The target is a carrier domain-containing protein from Dictyobacter.

Target sequence: MQQTQTVSQLHYSFSVQDIQQILIDLVSAELNLKGIQGRHNFFDLGCKSLTIRTLQMQLQQQLNCTIPIITFYMHPTIEMLAQHLYRQP

Starting minibinder: SESKFAFLFDFSDESVKKLINLLKEKGLEDLAEKAQSEIKKAIKERNKKALEEALEKFVDRIFFELGFSFSPELIKALSSFVQYVMKVFEKLQ

Structure prediction before any mutation:
């Protein structure tokens, strides 16, 4: 049975470290890069418009929540985005 | 009086100037001008939610207008602009 979550319930299912590792894995796979760390900025790594949309869709699927596209632009490093998503009420 | 390039609170900031130039190259200056009204109002009113909504609309409209012609350079300029606007807002708190 698939678990349904709101953003306020992310704290039950995922630590900030979990979210950060998910993001590292997604970004590494999408860009075919190694050595990606939390401090890295998506847009410095060479993301294109389709890249950001793909990351949004994949992240929403893994976290089972809705993430507005602007969130990536407001929190453009892996660690900033992970912390933001973890803190969402 | 403000010039067209001063529509976003500090037109001397490099992130603002770069974004405006890239949008001008794509024929989207009017989109930036429309967004300016909403962004300025949200900052003046200290309304973070309205600011986030205005920025989201701006970003979404740029994606809609440009589709796959959305360059990595424009994407980076857009992120820098969003970061700059949020910093301005936070300084006014």
């Amino acid at each position: 049975m698939q678990q349904t979550q709101t953003v306020s319930q992310l704290h039950y299912s995922f630590s900030v470290q979990d979210i950060q590792q998910i993001l590292i894995d997604l970004v590494s796979a999408e860009l075919n890069l190694k050595g990606i760390q939390g401090r890295h900025n998506f847009f410095d790594l060479g993301c294109k418009s389709l890249t950001i949309r793909t990351l949004q869709m994949q992240l929403q699927q893994q976290l089972n929540c809705t993430i507005p596209i602007i969130t990536f632009y407001m929190h453009p490093t892996i660690e900033m985005l992970a912390q933001h998503l973890y803190r969402q009420p | 009086s403000e010039s067209k390039f001063a529509f976003l609170f500090d037109f001397s900031d490099e992130s603002v100037k770069k974004l405006i130039n890239l949008l001008k190259e794509k024929g989207l200056e009017d989109l930036a001008e429309k967004a300016q009204s909403e962004i300025k109002k949200a900052i003046k009113e200290r309304n973070k939610k309205a600011l986030e909504e205005a920025l989201e609309k701006f970003v979404d409209r740029i994606f809609f207008e440009l589709g796959f012609s959305f360059s990595p350079e424009l994407i980076k300029a857009l992120s820098s602009f969003v970061q700059y606007v949020m910093k301005v807002f936070e300084k006014l708190q």

All structures and effects on binding described here come from computer modeling, and none has been tested experimentally.

Checked in silico, the first mutant, p.Leu78Trp, looks like a downgrade from the starting design. Binder Leu78, in helix 5, rests against target Tyr73. With tryptophan there, the model cannot place the binder reliably, so the new contacts are unknown. The large, rigid indole may need more room than the tyrosine leaves. The starting design remains the parent, the best design so far and the basis for the next mutant.

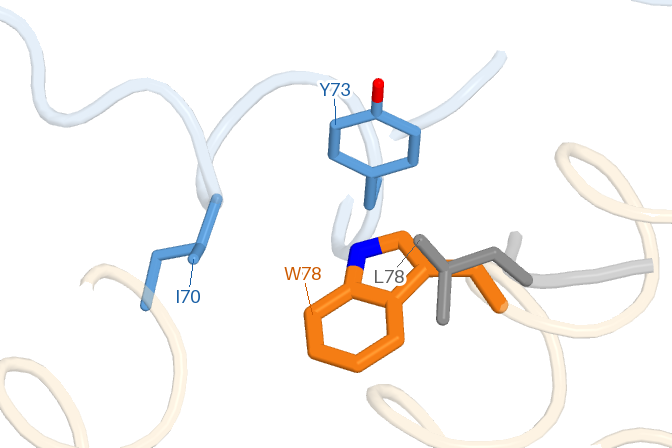
The p.Leu78Trp site beside target Ile70 and Tyr73, with the old side chain gray, the new one orange and target residues blue. Only one of the repeated predictions is pictured each time, with dashes for its possible hydrogen bonds; the text counts only contacts that most of the models share.

Once p.Ser79Arg is in the sequence, affinity is predicted to be lower. Binder Ser79, also in helix 5, sits against target Phe43, while the mutant has no dependable bound arrangement. A long, charged side chain is plausibly hard to fit where a small one meets an aromatic ring, and the parent keeps serine.

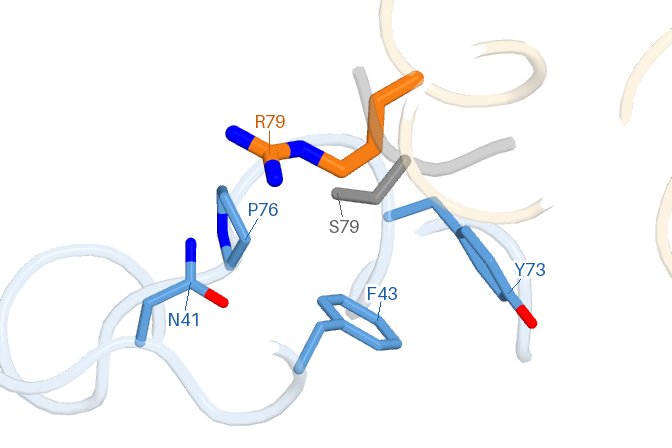
The p.Ser79Arg site with target Asn41, Phe43, Tyr73 and Pro76.

Relative to the parent, p.Glu56Leu/p.Phe63Met/p.Val82Ala is likely detrimental to binding. In the parent's helix 4, Glu56 touches target Ile70 and Phe63 touches target Tyr73, while Val82 in helix 5 meets target Ile70, Tyr73 and Met74. Alanine would fill less of that hydrophobic patch, but the mutant's placement is uncertain and no single mutation can be blamed. All three are dropped.

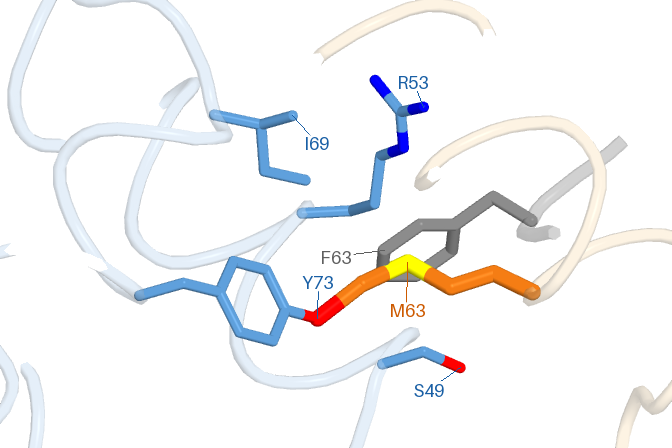
The p.Phe63Met site with target Ser49, Arg53, Ile69 and Tyr73.

With p.Val59Ala/p.Asp60Phe/p.Ser79Asn, the binder's modeled hold on the target loosens. Binder Val59 lies against target Ile70 and Tyr73, and its helix 4 neighbor Asp60 forms a salt bridge with target Arg53. The mutations trim the first, remove the charge of the second and enlarge the residue facing target Phe43. Any of these could explain why the model finds no convincing complex, and the parent stays.

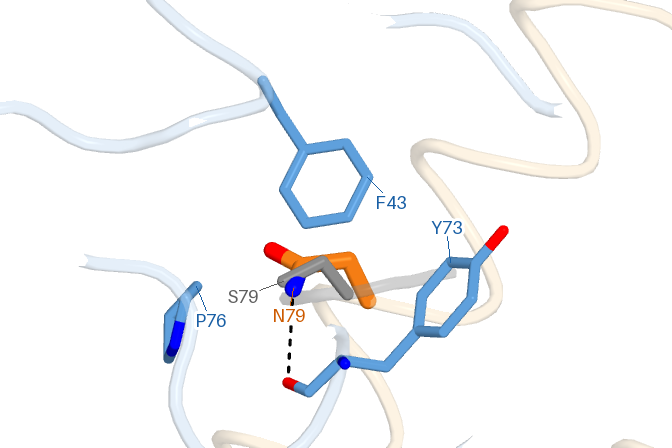
The p.Ser79Asn site with target Phe43, Tyr73 and Pro76.

A computational check of p.Phe70Trp suggests a weaker binder. Binder Phe70 lies in the loop between helices 4 and 5, touching target Ser49. Tryptophan is also aromatic but wider, and may not fit the same space, although the mutant's position is too uncertain to show this. Phenylalanine stays.

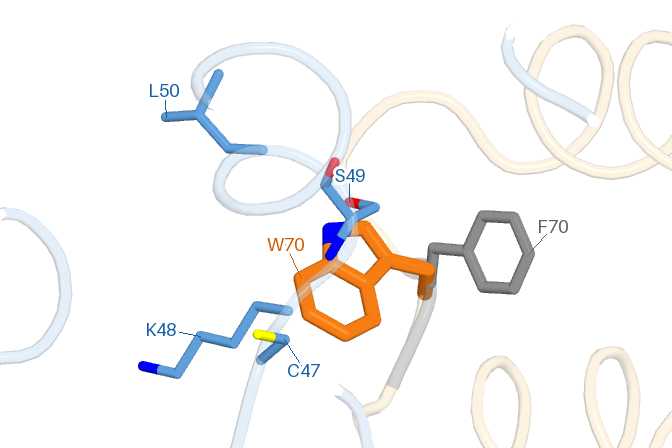
The p.Phe70Trp variant laid onto the parent's pose, near target Cys47, Lys48, Ser49 and Leu50.

With p.Phe68Ile/p.Leu78Tyr/p.Val82Trp in the sequence, affinity is expected to fall. Binder Phe68 contacts target Leu50 from the loop, while Leu78 and Val82 both meet target Tyr73. Two larger rings a helical turn apart could crowd that tyrosine, though the loop mutation may matter too. No reliable docking emerges, and the set is discarded.

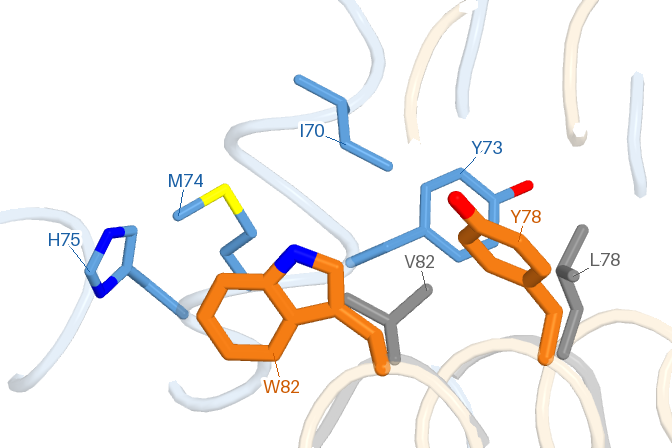
The p.Leu78Tyr and p.Val82Trp sites, with the variant laid onto the parent's pose near target Ile70, Tyr73, Met74 and His75.

Compared with the parent, p.Ile75Met is likely beneficial for binding. Binder Ile75, in helix 5, contacts target Phe43, Lys48 and Ser49. Methionine keeps these and also reaches Tyr73, probably because it is longer, unbranched and flexible.

The surrounding interface shifts as well. Binder Ser79 gains a hydrogen bond to the backbone of target Tyr73, Lys76 settles against target Asp44, and Gln83 meets target Met74. Meanwhile, binder Glu52 loses target Met74 and Phe63 loses target Tyr73. This mutant becomes the parent.

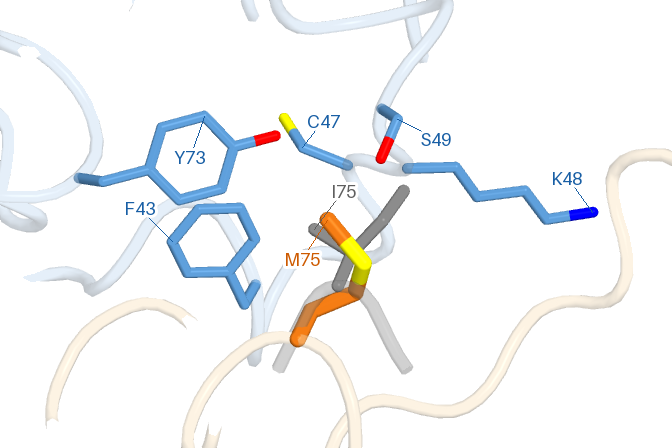
The p.Ile75Met site with target Phe43, Cys47, Lys48, Ser49 and Tyr73.

With p.Leu55Ile, the predicted grip on the target slackens. Both side chains touch target Ile70 from helix 4, and binder Phe63 even regains target Tyr73, so the contacts do not explain the loss. Isoleucine branches closer to the backbone, which may suit this spot less well. Leu55 is retained.

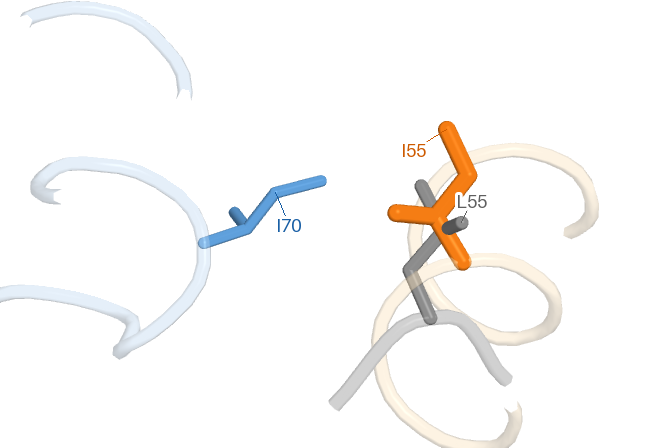
The p.Leu55Ile site beside target Ile70.

Tested in silico, p.Val59Ile looks like an upgrade. In the current parent, binder Val59 leans on target Tyr73, and isoleucine does the same. No new partner accounts for the gain, but the extra carbon may fill the space beside the ring more snugly while preserving valine's branching. Ile59 joins Met75 in the parent.

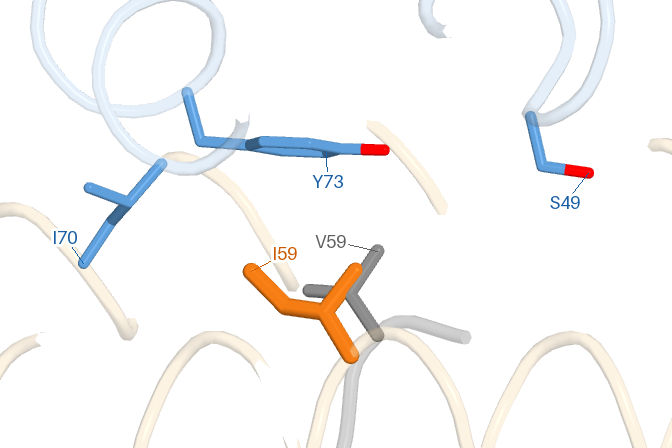
The p.Val59Ile site with target Ser49, Ile70 and Tyr73.

Once p.Leu55Asp/p.Phe63Ile/p.Leu78Ile is introduced, predicted affinity is far lower. Binder Asp55 still meets target Ile70, but sets a charge against a hydrophobic side chain. Phe63 had been resting on target Ser49, whereas Ile63 only grazes Ser49, Arg53 and Tyr73. Binder Ile78 picks up target Tyr73, where this parent's leucine has no consistent partner, and Met75 gains contact with target Ser49. The poorer matches at 55 and 63 may outweigh these gains, though their shares cannot be separated. None of the three is kept.

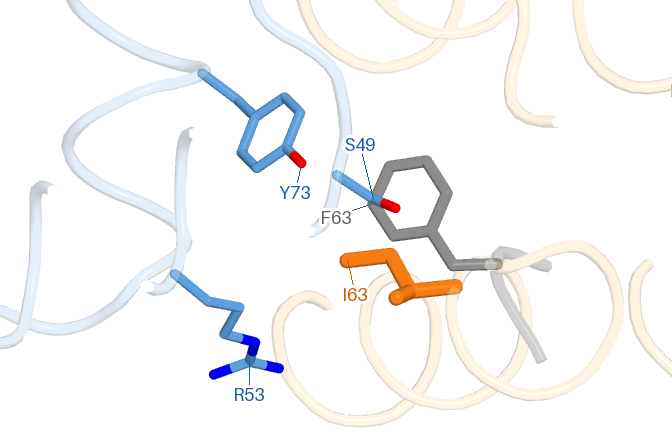
The p.Phe63Ile site with target Ser49, Arg53 and Tyr73.

Against the same parent, p.Leu55Tyr/p.Phe63Leu/p.Val82Pro is likely to be very harmful to binding. It alters the binder residues facing target Ile70 (Leu55), Ser49 (Phe63), and both Ile70 and Tyr73 (Val82), and leaves no trustworthy model of the complex. Proline is a natural suspect, since it lacks the backbone NH that helix 5 needs for its hydrogen bonding, but it is not tested alone. The parent is unchanged.

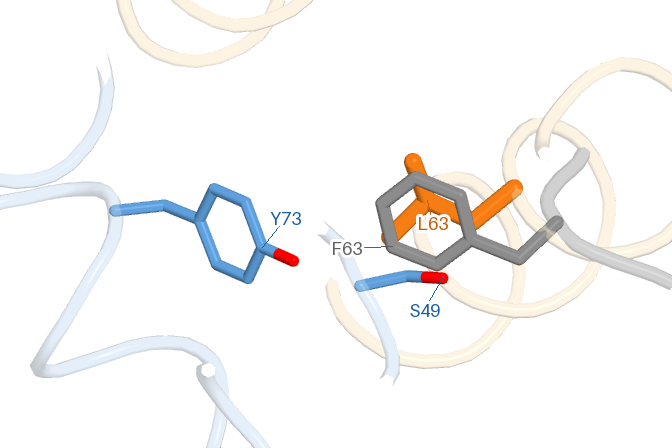
The p.Phe63Leu site with target Ser49 and Tyr73.

With p.Lys76Arg, the binder's hold is computed to weaken. Binder Lys76 lies along target Asp44 and forms a salt bridge with it. Arginine preserves the bridge, but its side chain rests against target Phe43 instead. The broad guanidinium group may fit less comfortably despite carrying the same charge, so lysine stays.

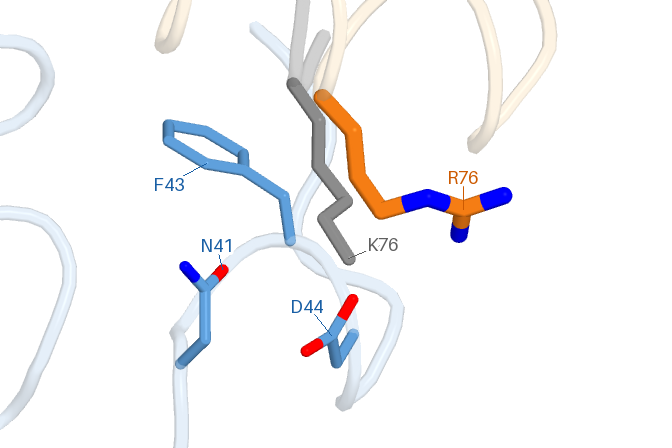
The p.Lys76Arg site with target Asn41, Phe43 and Asp44.

In silico, p.Leu55Met/p.Gln83Phe/p.Met86Phe looks like a major downgrade. Binder Leu55 covers target Ile70, while Gln83 and Met86 both reach target Met74 from helix 5. Swapping those two flexible chains for rigid rings may crowd the methionine, but the model cannot settle on a binding mode, and the change at 55 could contribute. The mutant is set aside.

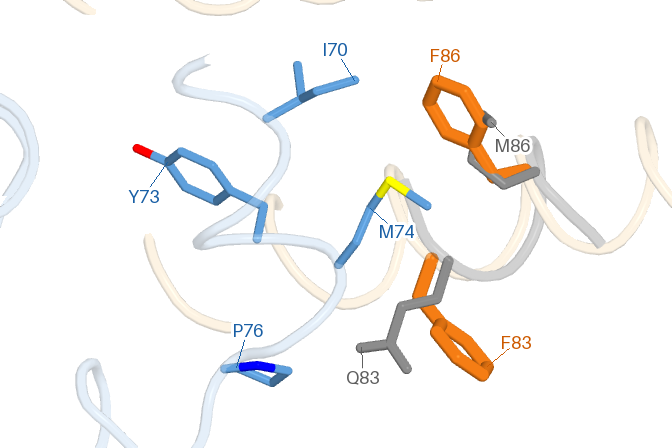
The p.Gln83Phe and p.Met86Phe sites with target Ile70, Tyr73, Met74 and Pro76.

Once p.Glu52Lys/p.Phe63Glu/p.Gln83Arg is in place, affinity is predicted to be far higher. In helix 4, binder Glu52 only brushes target Ile70, whereas lysine lies against both Ile70 and Met74. Glu63 keeps phenylalanine's contact with target Ser49, adds a hydrogen bond to it and forms a salt bridge with target Arg53. In helix 5, Arg83 retains glutamine's contact with target Met74, hydrogen bonds to its backbone and extends to Pro76.

Elsewhere, binder Glu56 gains a hydrogen bond to the backbone of target Ile70, Pro72 meets target Gly46, and Phe70 trades target Lys48 for Ser49. An acid seems well matched to a serine and an arginine, and the long stems of lysine and arginine can cover hydrophobic surface. The credit belongs to the three mutations together, and all enter the parent.

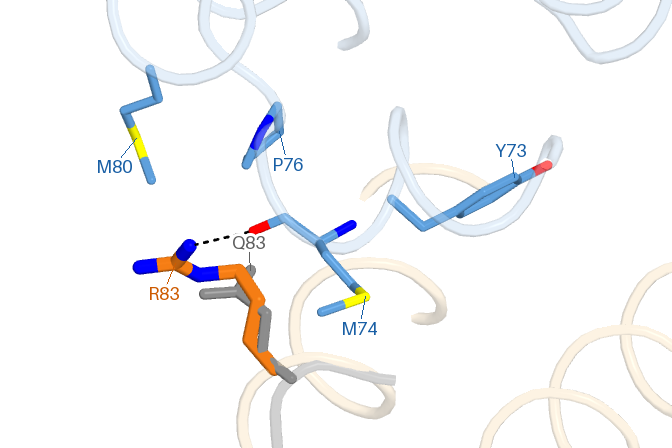
The p.Gln83Arg site with target Tyr73, Met74, Pro76 and Met80.

Relative to this new parent, p.Glu56Gln is likely to help binding. Binder Glu56 touches target Ile69 and Ile70 and hydrogen bonds to the Ile70 backbone. Glutamine keeps both interactions with Ile70 but leaves Ile69, while binder Arg83 now reaches target Met80. A neutral amide of the same length may be easier to bury beside hydrophobic residues. Gln56 is carried forward.

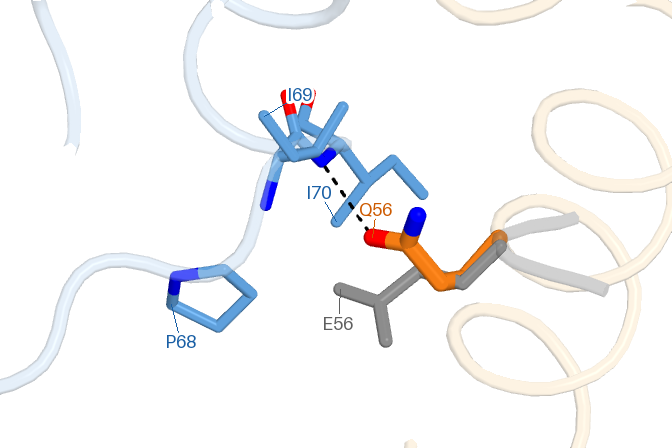
The p.Glu56Gln site with target Pro68, Ile69 and Ile70.

With p.Gln56Asp, the modeled hold loosens sharply. Binder Asp56 still touches target Ile70 and hydrogen bonds to its backbone, though binder Arg83 loses target Met80. That small change hardly explains so large a drop. Aspartate restores the negative charge on a shorter chain that is less favorable in helices, which may be why it fares so poorly. Glutamine stays.

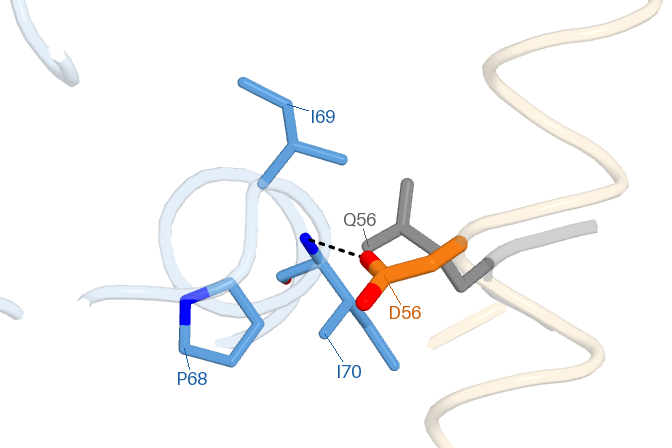
The p.Gln56Asp site with target Pro68, Ile69 and Ile70.

The best design overall is therefore p.Glu52Lys/p.Glu56Gln/p.Val59Ile/p.Phe63Glu/p.Ile75Met/p.Gln83Arg. It is predicted to bind far better than the starting design, and its interface is modeled with confidence.

Final sequence: SESKFAFLFDFSDESVKKLINLLKEKGLEDLAEKAQSEIKKAIKERNKKALKEALQKFIDRIEFELGFSFSPELMKALSSFVRYVMKVFEKLQ

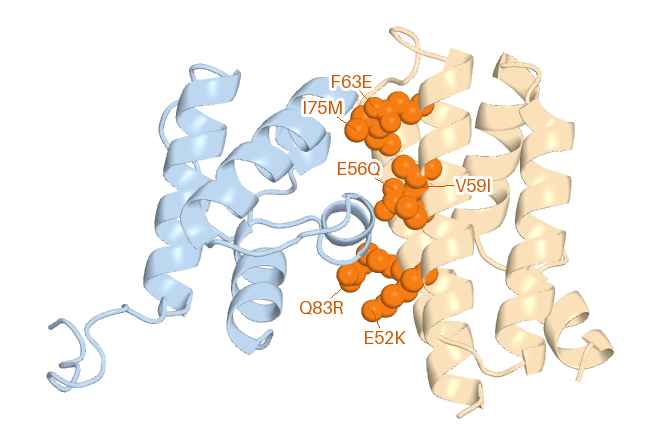
The whole final complex, with the target pale blue, the binder pale orange and side chains that differ from the start as orange spheres.

For this target, the predictions favor closely fitted, nonaromatic hydrophobic side chains over target Ile70, Tyr73 and Met74, supplied here by binder Leu55, Ile59, Leu78, Val82 and Met86. They also favor a flexible Met75 spanning target Phe43, Lys48, Ser49 and Tyr73, with Phe70 in the loop beside target Ser49.

Around that core, the preferred design matches polar groups to their partners. Binder Asp60 and Glu63 face target Arg53, Lys76 pairs with target Asp44, and neutral Gln56 and small Ser79 hydrogen bond to the target backbone. Long, basic Lys52 and Arg83 flank target Met74, although their benefit is seen only in combination with Glu63.

The single mutants argue against tryptophan at binder positions 70 and 78, arginine at 76 and 79, isoleucine at 55 and, most strongly, aspartate at 56. With less certainty, the combined mutants discourage charge at 55, loss of the acid at 60, alanine, proline or tryptophan at 82, and aromatic rings at 83 and 86.